How can an antibody grip a surface where greasy helix side chains lie among charged and polar groups? This site on a STAS domain protein from Zoogloeaceae asks a binder to cover leucines, valines and a methionine while finding partners for the polar atoms it takes out of water.

Target sequence: MTTQTRPAGPTPPPSAAAFRLEPGGELSIYTVAELRTEWLAALHEHDELEIDLGRIEEIDTAGLQLMLMAKRCAGKTVRFVNHADAVLRLLDLANLGGVLGDPLLVADARPAH

Starting antibody Fv: VH: QVQLVQSGAEVKKPGASVKVSCKAFGYSLTDAFIHWVRQAPGQGLEWVGWIIPVLDVTRYAQKFQGRVTMTRDTSISTAYMELSRLRSDDTAVYYCARNSFDDFEFFASWGQGTMVTVSS VL: DIQMTQSPSSVSASVGDRVTIACQASQYINKALNWYQQRPGKAPQLLIYAADNLKSGVPSRFSGSGSGTDFTLTINSLQPEDFATYYCQQEYSFLATFGGGTKLEIK

This is the structural model for those sequences.
Amino acid sequence: MTTQTRPAGPTPPPSAAAFRLEPGGELSIYTVAELRTEWLAALHEHDELEIDLGRIEEIDTAGLQLMLMAKRCAGKTVRFVNHADAVLRLLDLANLGGVLGDPLLVADARPAH
Amino acid sequence: QVQLVQSGAEVKKPGASVKVSCKAFGYSLTDAFIHWVRQAPGQGLEWVGWIIPVLDVTRYAQKFQGRVTMTRDTSISTAYMELSRLRSDDTAVYYCARNSFDDFEFFASWGQGTMVTVSS
Amino acid sequence: DIQMTQSPSSVSASVGDRVTIACQASQYINKALNWYQQRPGKAPQLLIYAADNLKSGVPSRFSGSGSGTDFTLTINSLQPEDFATYYCQQEYSFLATFGGGTKLEIK
């Protein structure tokens, strides 16, 4: 019997179906090993992952590498949302806002009214 | 297992440019940083900058801004560093180093170095 | 930019000695500090990352400590292969910088 694994027409918004993580404190050399384990475990169980960065107080190059690793996971969709100021500053310094900023960051930066 | 093989030594006159290559064997360039670090004779290590080959995004140390250009050709797994308007204090061994996105032991893989000599 | 000050610039020691090398950052870098060993004519090799984590295959006589701005590399019971130059390097920002190096020489 044919399985019904084919997605329906337009898929629902990823944020409605995505598994959500909200790391706090640091996205840094101190924490990336533990966070990597947690994020990859989530991606093993889910095809879509939303990572809320609103509680991140500190980020360094290692944290940015972890974000890049997550974005490059084959067959998976990872979105970063609610970027804290420390994250925005590092993304701007590294010229990676277009890659790691995701659409919600752009929409929130200067809402049209 | 991962090897970074750099182009051979260069002798240049002041005012010229040099382009050093770094070819990766055993790993893809795409999901990594490629860093460039130099070392003048008898001196310490000095970071020049990095490129993310898959994105063609670069960052340079302020000292080299305006004189260095980092590029890549991902089809042959090769990164390049070009330094212009050479002067005698640019004489150094230039290293490339690869740091994959999934490896937080930064600068774990280094090329063999390329000696660039700038002399009249 | 974050500047790394390394001391001493050189040290003479004997096999079996305990040696301590210091590295100081010009501003807070958390634990985003690496230590490298460089033998003459060779590229640097990573010893310690995140201030105090030994890279796989590095002997346990090497240890690192510190956080914030002050960091230390310690070599207990110095071996003949340990005579080299050691560098610290920060990864807190993308403008990575190295310390000036410490040359460890046989007495």
């Amino acid at each position: 019997m044919t399985t019904q694994t084919r997605p329906a027409g337009p898929t629902p918004p990823p944020s409605a179906a995505a598994f959500r993580l909200e790391p706090g404190g640091e996205l840094s050399i101190y924490t990336v090993a533990e966070l990597r384990t947690e994020w990859l475990a989530a991606l093993h169980e889910h095809d879509e992952l939303e990572i809320d960065l609103g509680r991140i107080e500190e980020i360094d190059t290692a944290g940015l590498q972890l974000m890049l690793m997550a974005k490059r996971c084959a067959g998976k969709t990872v979105r970063f949302v609610n970027h804290a100021d420390a994250v925005l500053r590092l993304l701007d310094l590294a010229n990676l806002g277009g890659v790691l900023g995701d659409p919600l960051l752009v929409a929130d930066a200067r809402p049209a009214h | 297992q991962v090897q970074l093989v750099q182009s051979g030594a260069e002798v240049k006159k002041p005012g010229a440019s040099v382009k050093v290559s770094c070819k990766a064997f055993g790993y893809s360039l795409t999901d990594a940083f490629i860093h460039w670090v130099r070392q003048a004779p008898g001196q310490g290590l000095e970071w020049v900058g990095w490129i993310i080959p898959v994105l063609d995004v670069t960052r340079y140390a302020q000292k080299f801004q305006g004189r260095v250009t980092m590029t890549r050709d991902t089809s042959i797994s090769t990164a390049y560093m070009e330094l212009s308007r050479l002067r005698s204090d640019d004489t150094a061994v230039y290293y490339c180093a690869r740091n994959s996105f999934d490896d937080f032991e930064f600068f774990a893989s280094w090329g063999q170095g390329t000696m660039v000599t700038v002399s009249s | 930019d974050i500047q790394m000050t390394q001391s001493p610039s050189s040290v003479s020691a004997s096999v079996g000695d305990r040696v301590t090398i210091a590295c100081q950052a010009s501003q807070y870098i958390n634990k985003a500090l690496n230590w490298y060993q460089q033998r003459p004519g060779k590229a640097p090799q990573l010893l310690i990352y995140a201030a105090d984590n030994l890279k796989s295959g590095v002997p346990s006589r090497f240890s690192g400590s510190g956080s914030g701005t002050d960091f230390t590399l310690t070599i207990n019971s110095l071996q003949p292969e340990d005579f080299a130059t050691y560098y610290c390097q920060q990864e807190y920002s993308f403008l990575a910088t190295f310390g000036g190096g410490t040359k460890l020489e046989i007495k």

Every structure here, and every gain, loss or tie in binding, is a computed estimate rather than a measurement. Binder residues are marked VH or VL, and unmarked residues belong to the target. Numbering is sequential along each chain. Each variant is made from, and compared with, the parent: the best design so far.

## Adjacent aspartates in CDR-H3

VH D102 lies against M69 and forms a salt bridge with R36, while the backbone of VH D103 hydrogen-bonds to Q65. What would you expect from VH D102P/D103S?

Expect much weaker binding. The variant cannot be placed reliably on the target, so its contacts are unknown. Proline restricts the backbone and may distort the loop, though the pair also removes negative charge.

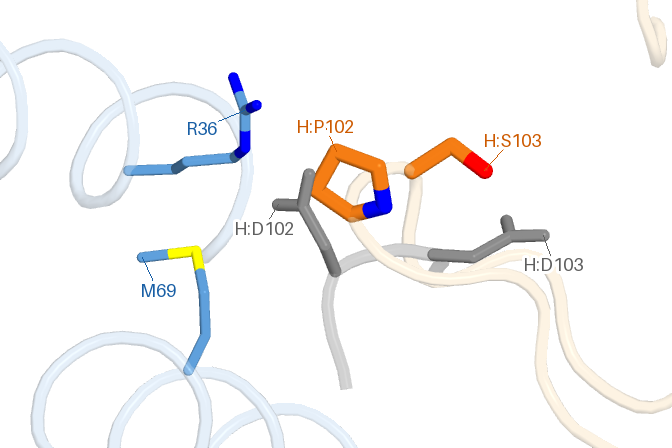
VH D102P/D103S near R36 and M69, with old side chains in gray, new ones in orange and target residues in blue. These views use one predicted model apiece and draw its polar contacts as dashes; the text goes by what most predictions agree on, which may be fewer bonds.

## A ring and a glutamate

VH F33 rests on Q65 and L68, and VL E91 hydrogen-bonds to T61 through its backbone. How would you characterise the outcome of VH F33L/VL E91A?

Predicted binding is impaired, and no dependable structure emerges. Leucine may cover the helix less well than a flat ring, but the mutations cannot be judged separately.

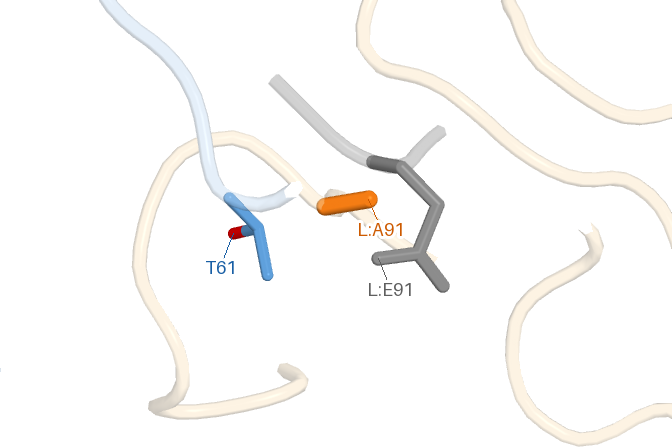
VL E91A beside T61.

## Aromatics in CDR-H3 and CDR-L1

VH F101 lies across L68, M69 and R72, and VL Y28 touches E58. Is VH F101L/VL Y28N predicted to improve binding, or is it a liability?

It is a serious predicted liability. The modelled placement is too uncertain to interpret, though the smaller side chains plausibly leave bare some surface that the rings cover.

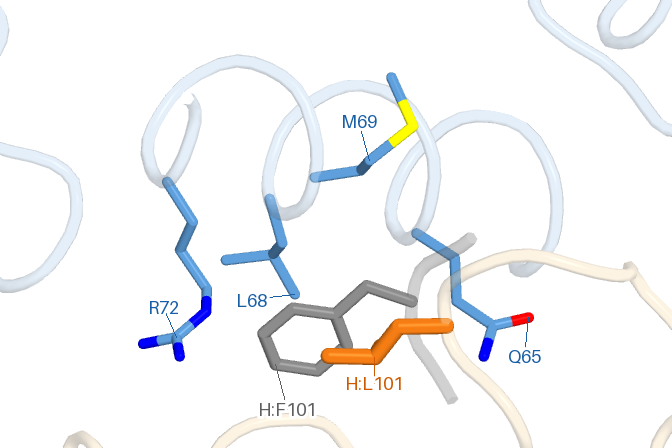
VH F101L with Q65, L68, M69 and R72.

## Aromatics in CDR-H3 and CDR-L3

VH F104 nestles among V32, A62, Q65 and L66. VL Y92 lies along E58 and D60, hydrogen-bonding to E58. Is VH F104T/VL Y92L predicted to bind more tightly than the parent?

No, predicted binding is far weaker, with no trustworthy geometry. Threonine is probably too small and polar to fill the largely hydrophobic niche of VH F104, although the VL mutation may contribute.

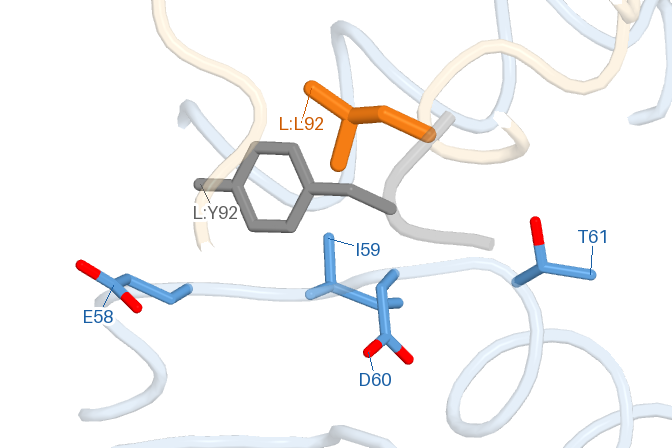
VL Y92L alongside E58, I59, D60 and T61.

## Charges in CDR-H1 and CDR-H2

VH D31 forms a salt bridge with R72, and VH R59 hydrogen-bonds to the backbone of L93. What should you expect from VH D31Y/R59M?

Expect a large drop in binding. How this variant would sit is unresolved, but chemistry suggests a cause: tyrosine cannot supply the negative charge, and methionine's side chain cannot donate the hydrogen bond.

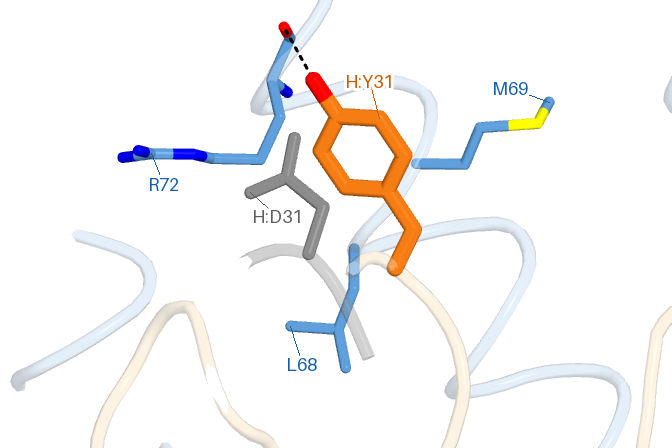
VH D31Y near L68, M69 and R72.

## Branched side chains in VL

VL N30 hydrogen-bonds to E26 and touches E58, while VL F94 contacts T61, L64, L90 and A94. How does VL N30T/F94V fare?

Predicted binding is greatly improved, and this variant becomes the parent. VL T30 touches Y30 and E58 and hydrogen-bonds to D60. VL V94 sits on L93 and A94, and VL Y92 gains a backbone-to-backbone hydrogen bond with T61, though CDR-H3 gives up some contacts. The compact valine may let CDR-L3 settle more snugly, but this variant cannot divide the credit.

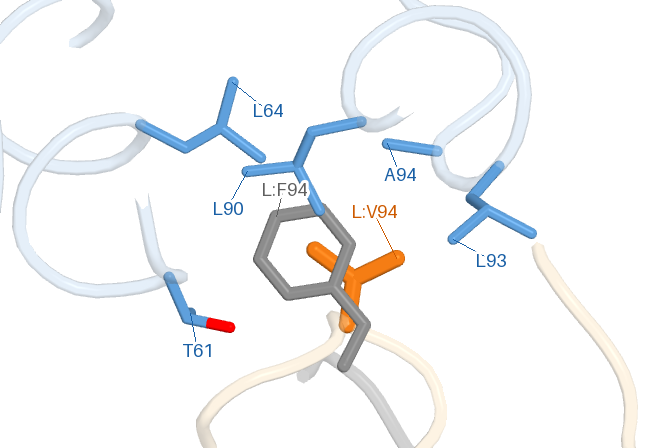
VL F94V with T61, L64, L90, L93 and A94.

## Histidines for phenylalanines

VH F33 covers Q65 and L68, and VH F101 covers L68, M69 and R72. Does VH F33H/F101H help or hurt predicted binding?

It hurts badly in the prediction. VH H33 hydrogen-bonds to Q65 and VH H101 touches Q65 and M69, but neither keeps the contact with L68. The smaller, more polar rings seem a poor match for this hydrophobic stretch of helix.

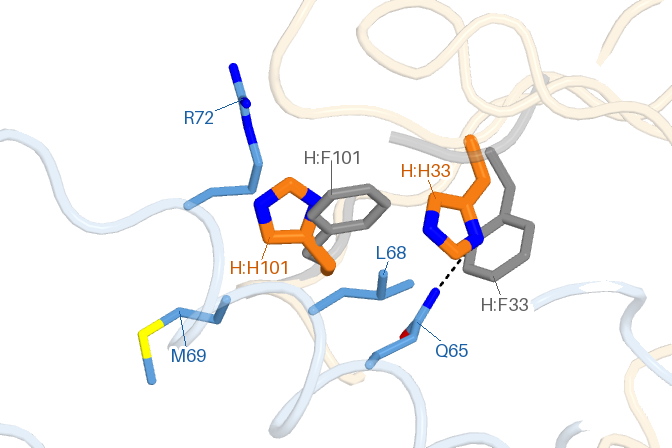
VH F33H/F101H facing Q65, L68, M69 and R72.

## Glutamate and lysine in CDR-H2

VH I52 rests against L96, and VH R59 bonds to the L93 backbone. Is VH I52E/R59K expected to bind more tightly than the parent?

No, computed binding is much weaker. VH K59 keeps the backbone bond, while VH E52 leaves L96 for a salt bridge with R72. VH D31 and VH F101 lose their packing against R72, and VH N99 loses its bond to Q65. A charge at this hydrophobic position may disturb more than its salt bridge repays.

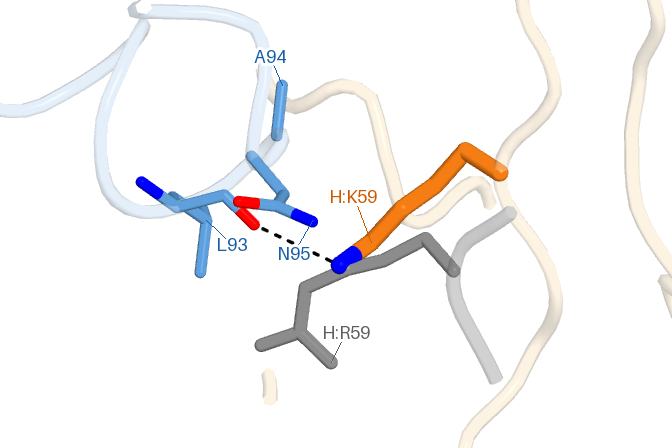
VH R59K beside L93, A94 and N95.

## Rings in CDR-L1 and CDR-L3

VL A32 only grazes I29 and D60, and VL V94 sits on L93 and A94. What would you expect if VL A32H/V94F were applied?

Expect weaker binding. VL H32 reaches I29, D60 and A62 and hydrogen-bonds to D60, but VL T30 loses its own bond there. VL F94 contacts T61, L64 and A94 and leaves L93. The added bulk at either position may unsettle neighbouring contacts.

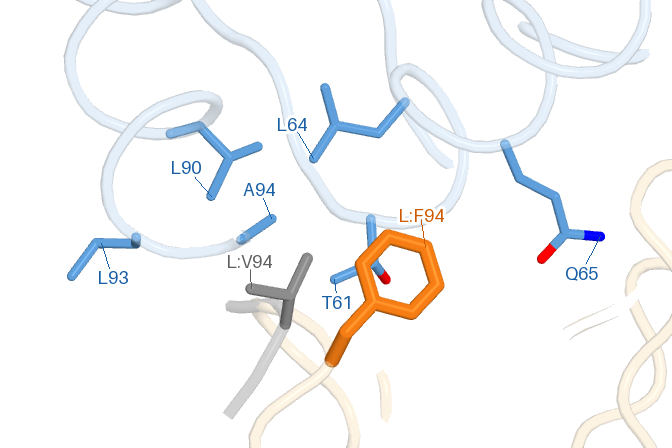
VL V94F among T61, L64, L90, L93 and A94.

## Tyrosine in CDR-H2, alanine in CDR-H3

VH L55 touches V99, and VH S100 hydrogen-bonds to Q65 through its backbone. How would you describe the effect of VH L55Y/S100A?

Predicted binding improves, and both mutations pass into the new parent. VH Y55 spans V99 and L100, and VH A100 keeps the backbone bond, which needs no serine hydroxyl. VH D103 regains a backbone bond to Q65, while VH D102 loses its salt bridge with R36. Broader cover of the hydrophobic loop is a plausible benefit, though alanine may also help shape CDR-H3.

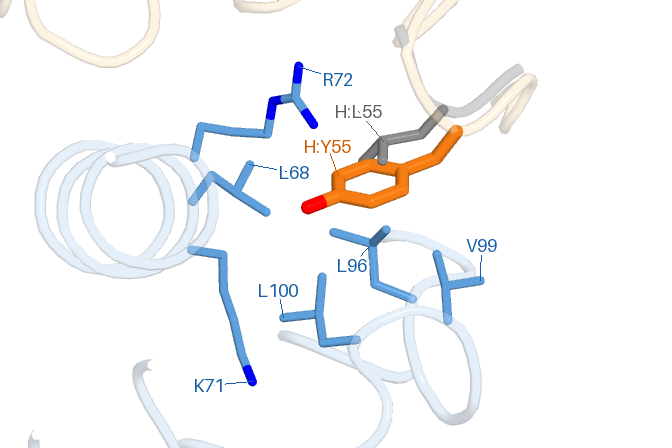
VH L55Y near L68, K71, L96, V99 and L100.

## One asparagine out, another in

VH N99 hydrogen-bonds to Q65, and VL T30 touches Y30 and bonds to D60. Is VH N99L/VL T30N a predicted asset or a liability?

It is a major predicted liability. VH L99 bonds to Q65 only through its backbone, and VL N30 turns to E26. VH A100 loses its bond to Q65, and VH F101 moves from L68 and M69 to I29 and V32. This suggests that the amide of VH N99 helps hold CDR-H3 in position.

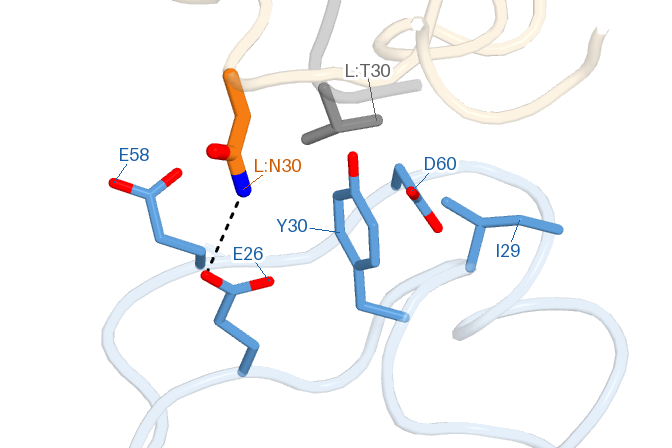
VL T30N with E26, I29, Y30, E58 and D60.

## Position 30 in each chain

VH T30 just brushes R72, while VL T30 contacts Y30 and hydrogen-bonds to D60. Is VH T30D/VL T30N computed to bind more tightly than the parent?

No, predicted binding is essentially unchanged, and the parent stays. VH D30 forms a salt bridge with R72, and VL N30 here keeps threonine's contacts. Another acid may add little because R72 already pairs with VH D31, although opposing effects could be cancelling.

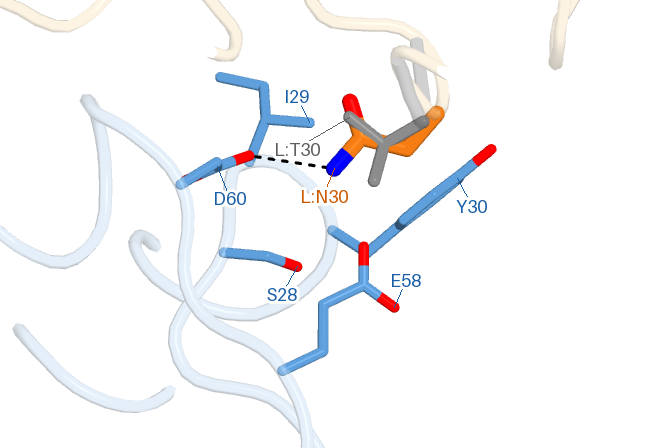
VL T30N with S28, I29, Y30, E58 and D60.

## Neighbours in CDR-L3

VL E91 and VL Y92 both bond to T61 through their backbones. The tyrosine also lies along E58 and D60 and hydrogen-bonds to E58. What do you expect from VL E91S/Y92R?

Expect roughly unchanged binding, so the parent is kept. Both new residues retain backbone bonding to T61, and VL R92 touches D60 and forms a salt bridge with E58. These positions probably tolerate the swap because the backbone contacts survive and arginine suits the acidic loop.

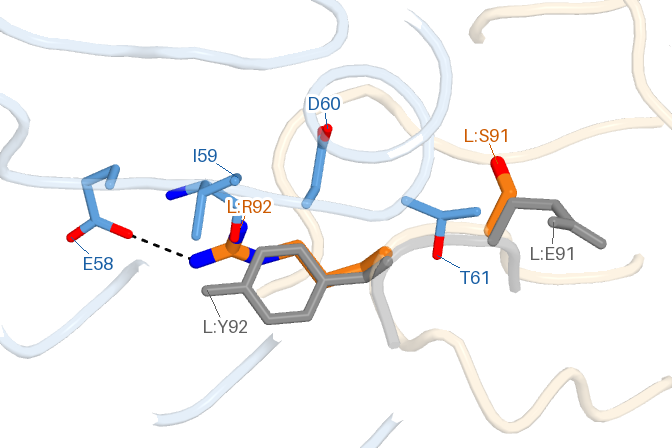
VL E91S/Y92R alongside E58, I59, D60 and T61.

## Leucine in CDR-H3, isoleucine in CDR-L3

The side chain of VH N99 bonds to Q65. VL V94 rests on L93 and A94, with a backbone bond to T61. What is the outcome of VH N99L/VL V94I?

Predicted binding is severely impaired. VL I94 keeps valine's contacts, but VH L99 scarcely reaches Q65. Again VH A100 loses its bond, and VH F101 leaves L68 for I29 and V32. A similar shift in both variants carrying VH N99L points to leucine as the likely cause.

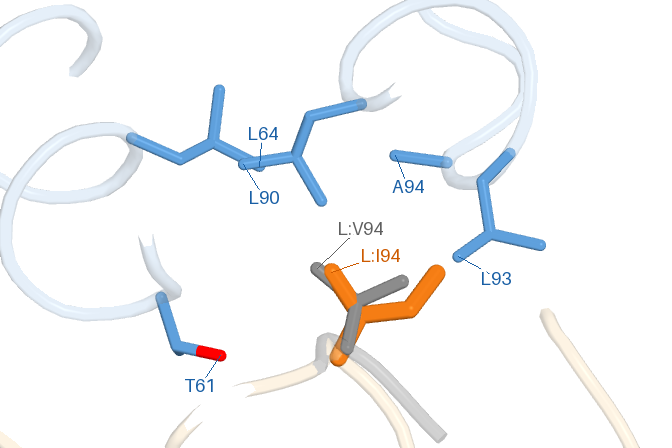
VL V94I with T61, L64, L90, L93 and A94.

## Glutamate in CDR-H3, isoleucine in CDR-L3

In the parent, VH N99 still bonds to Q65, and VL V94 meets T61, L93 and A94. Does VH N99E/VL V94I improve predicted binding, or is it a liability?

It is a predicted liability, though milder than the leucine version. VH E99 touches and hydrogen-bonds to Q65, and VL I94 adds packing against T61 and L90, but VH F101 and VH D103 lose their backbone bonds to Q65. Glutamate apparently preserves only part of the polar network. The effect of isoleucine alone remains unknown.

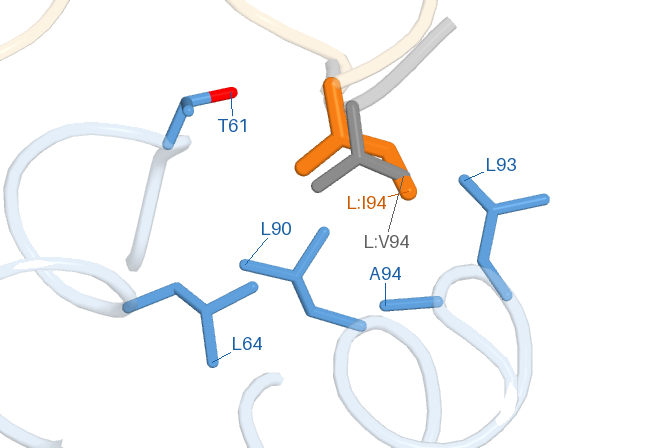
VL V94I beside T61, L64, L90, L93 and A94.

## Which design ranks highest?

The best of the series carries VH L55Y/S100A and VL N30T/F94V. It is predicted to bind far better than the start, and its interface is modelled with confidence.

Its sequence: VH: QVQLVQSGAEVKKPGASVKVSCKAFGYSLTDAFIHWVRQAPGQGLEWVGWIIPVYDVTRYAQKFQGRVTMTRDTSISTAYMELSRLRSDDTAVYYCARNAFDDFEFFASWGQGTMVTVSS VL: DIQMTQSPSSVSASVGDRVTIACQASQYITKALNWYQQRPGKAPQLLIYAADNLKSGVPSRFSGSGSGTDFTLTINSLQPEDFATYYCQQEYSVLATFGGGTKLEIK

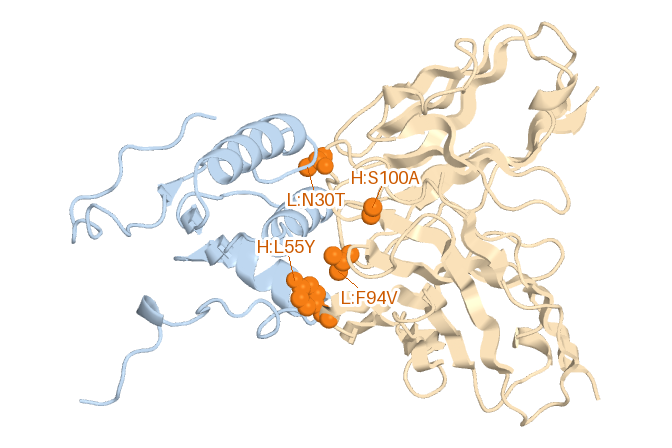
The whole complex, with the target in pale blue, the binder in pale orange and the side chains of VH L55Y/S100A and VL N30T/F94V as orange spheres.

## What does this target want from a binder?

The predictions favor hydrogen bonds to Q65 surrounded by aromatic packing. VH N99 supplies a small neutral amide, the CDR-H3 backbone adds further bonds, and VH F33, VH F101 and VH F104 cover the nearby helical surface.

Along the stretch from L93 to L100, they favor hydrophobic side chains of fitting size: compact VL V94, aliphatic VH I52 and broad VH Y55, with VH R59 bonding to the target backbone. Elsewhere they favor an acid at VH 31 for R72, a small polar residue at VL 30 for D60, and a CDR-L3 backbone lying against T61. VL 92 can meet E58 with tyrosine or arginine.

Because the mutations come in pairs, these preferences are inferences. The predictions disfavor shrinking the central phenylalanines or making them polar, putting proline at VH 102 or a charge at VH 52, enlarging VL 94, and replacing VH N99 with leucine or glutamate. They also give little reason to add a salt bridge at the cost of existing packing.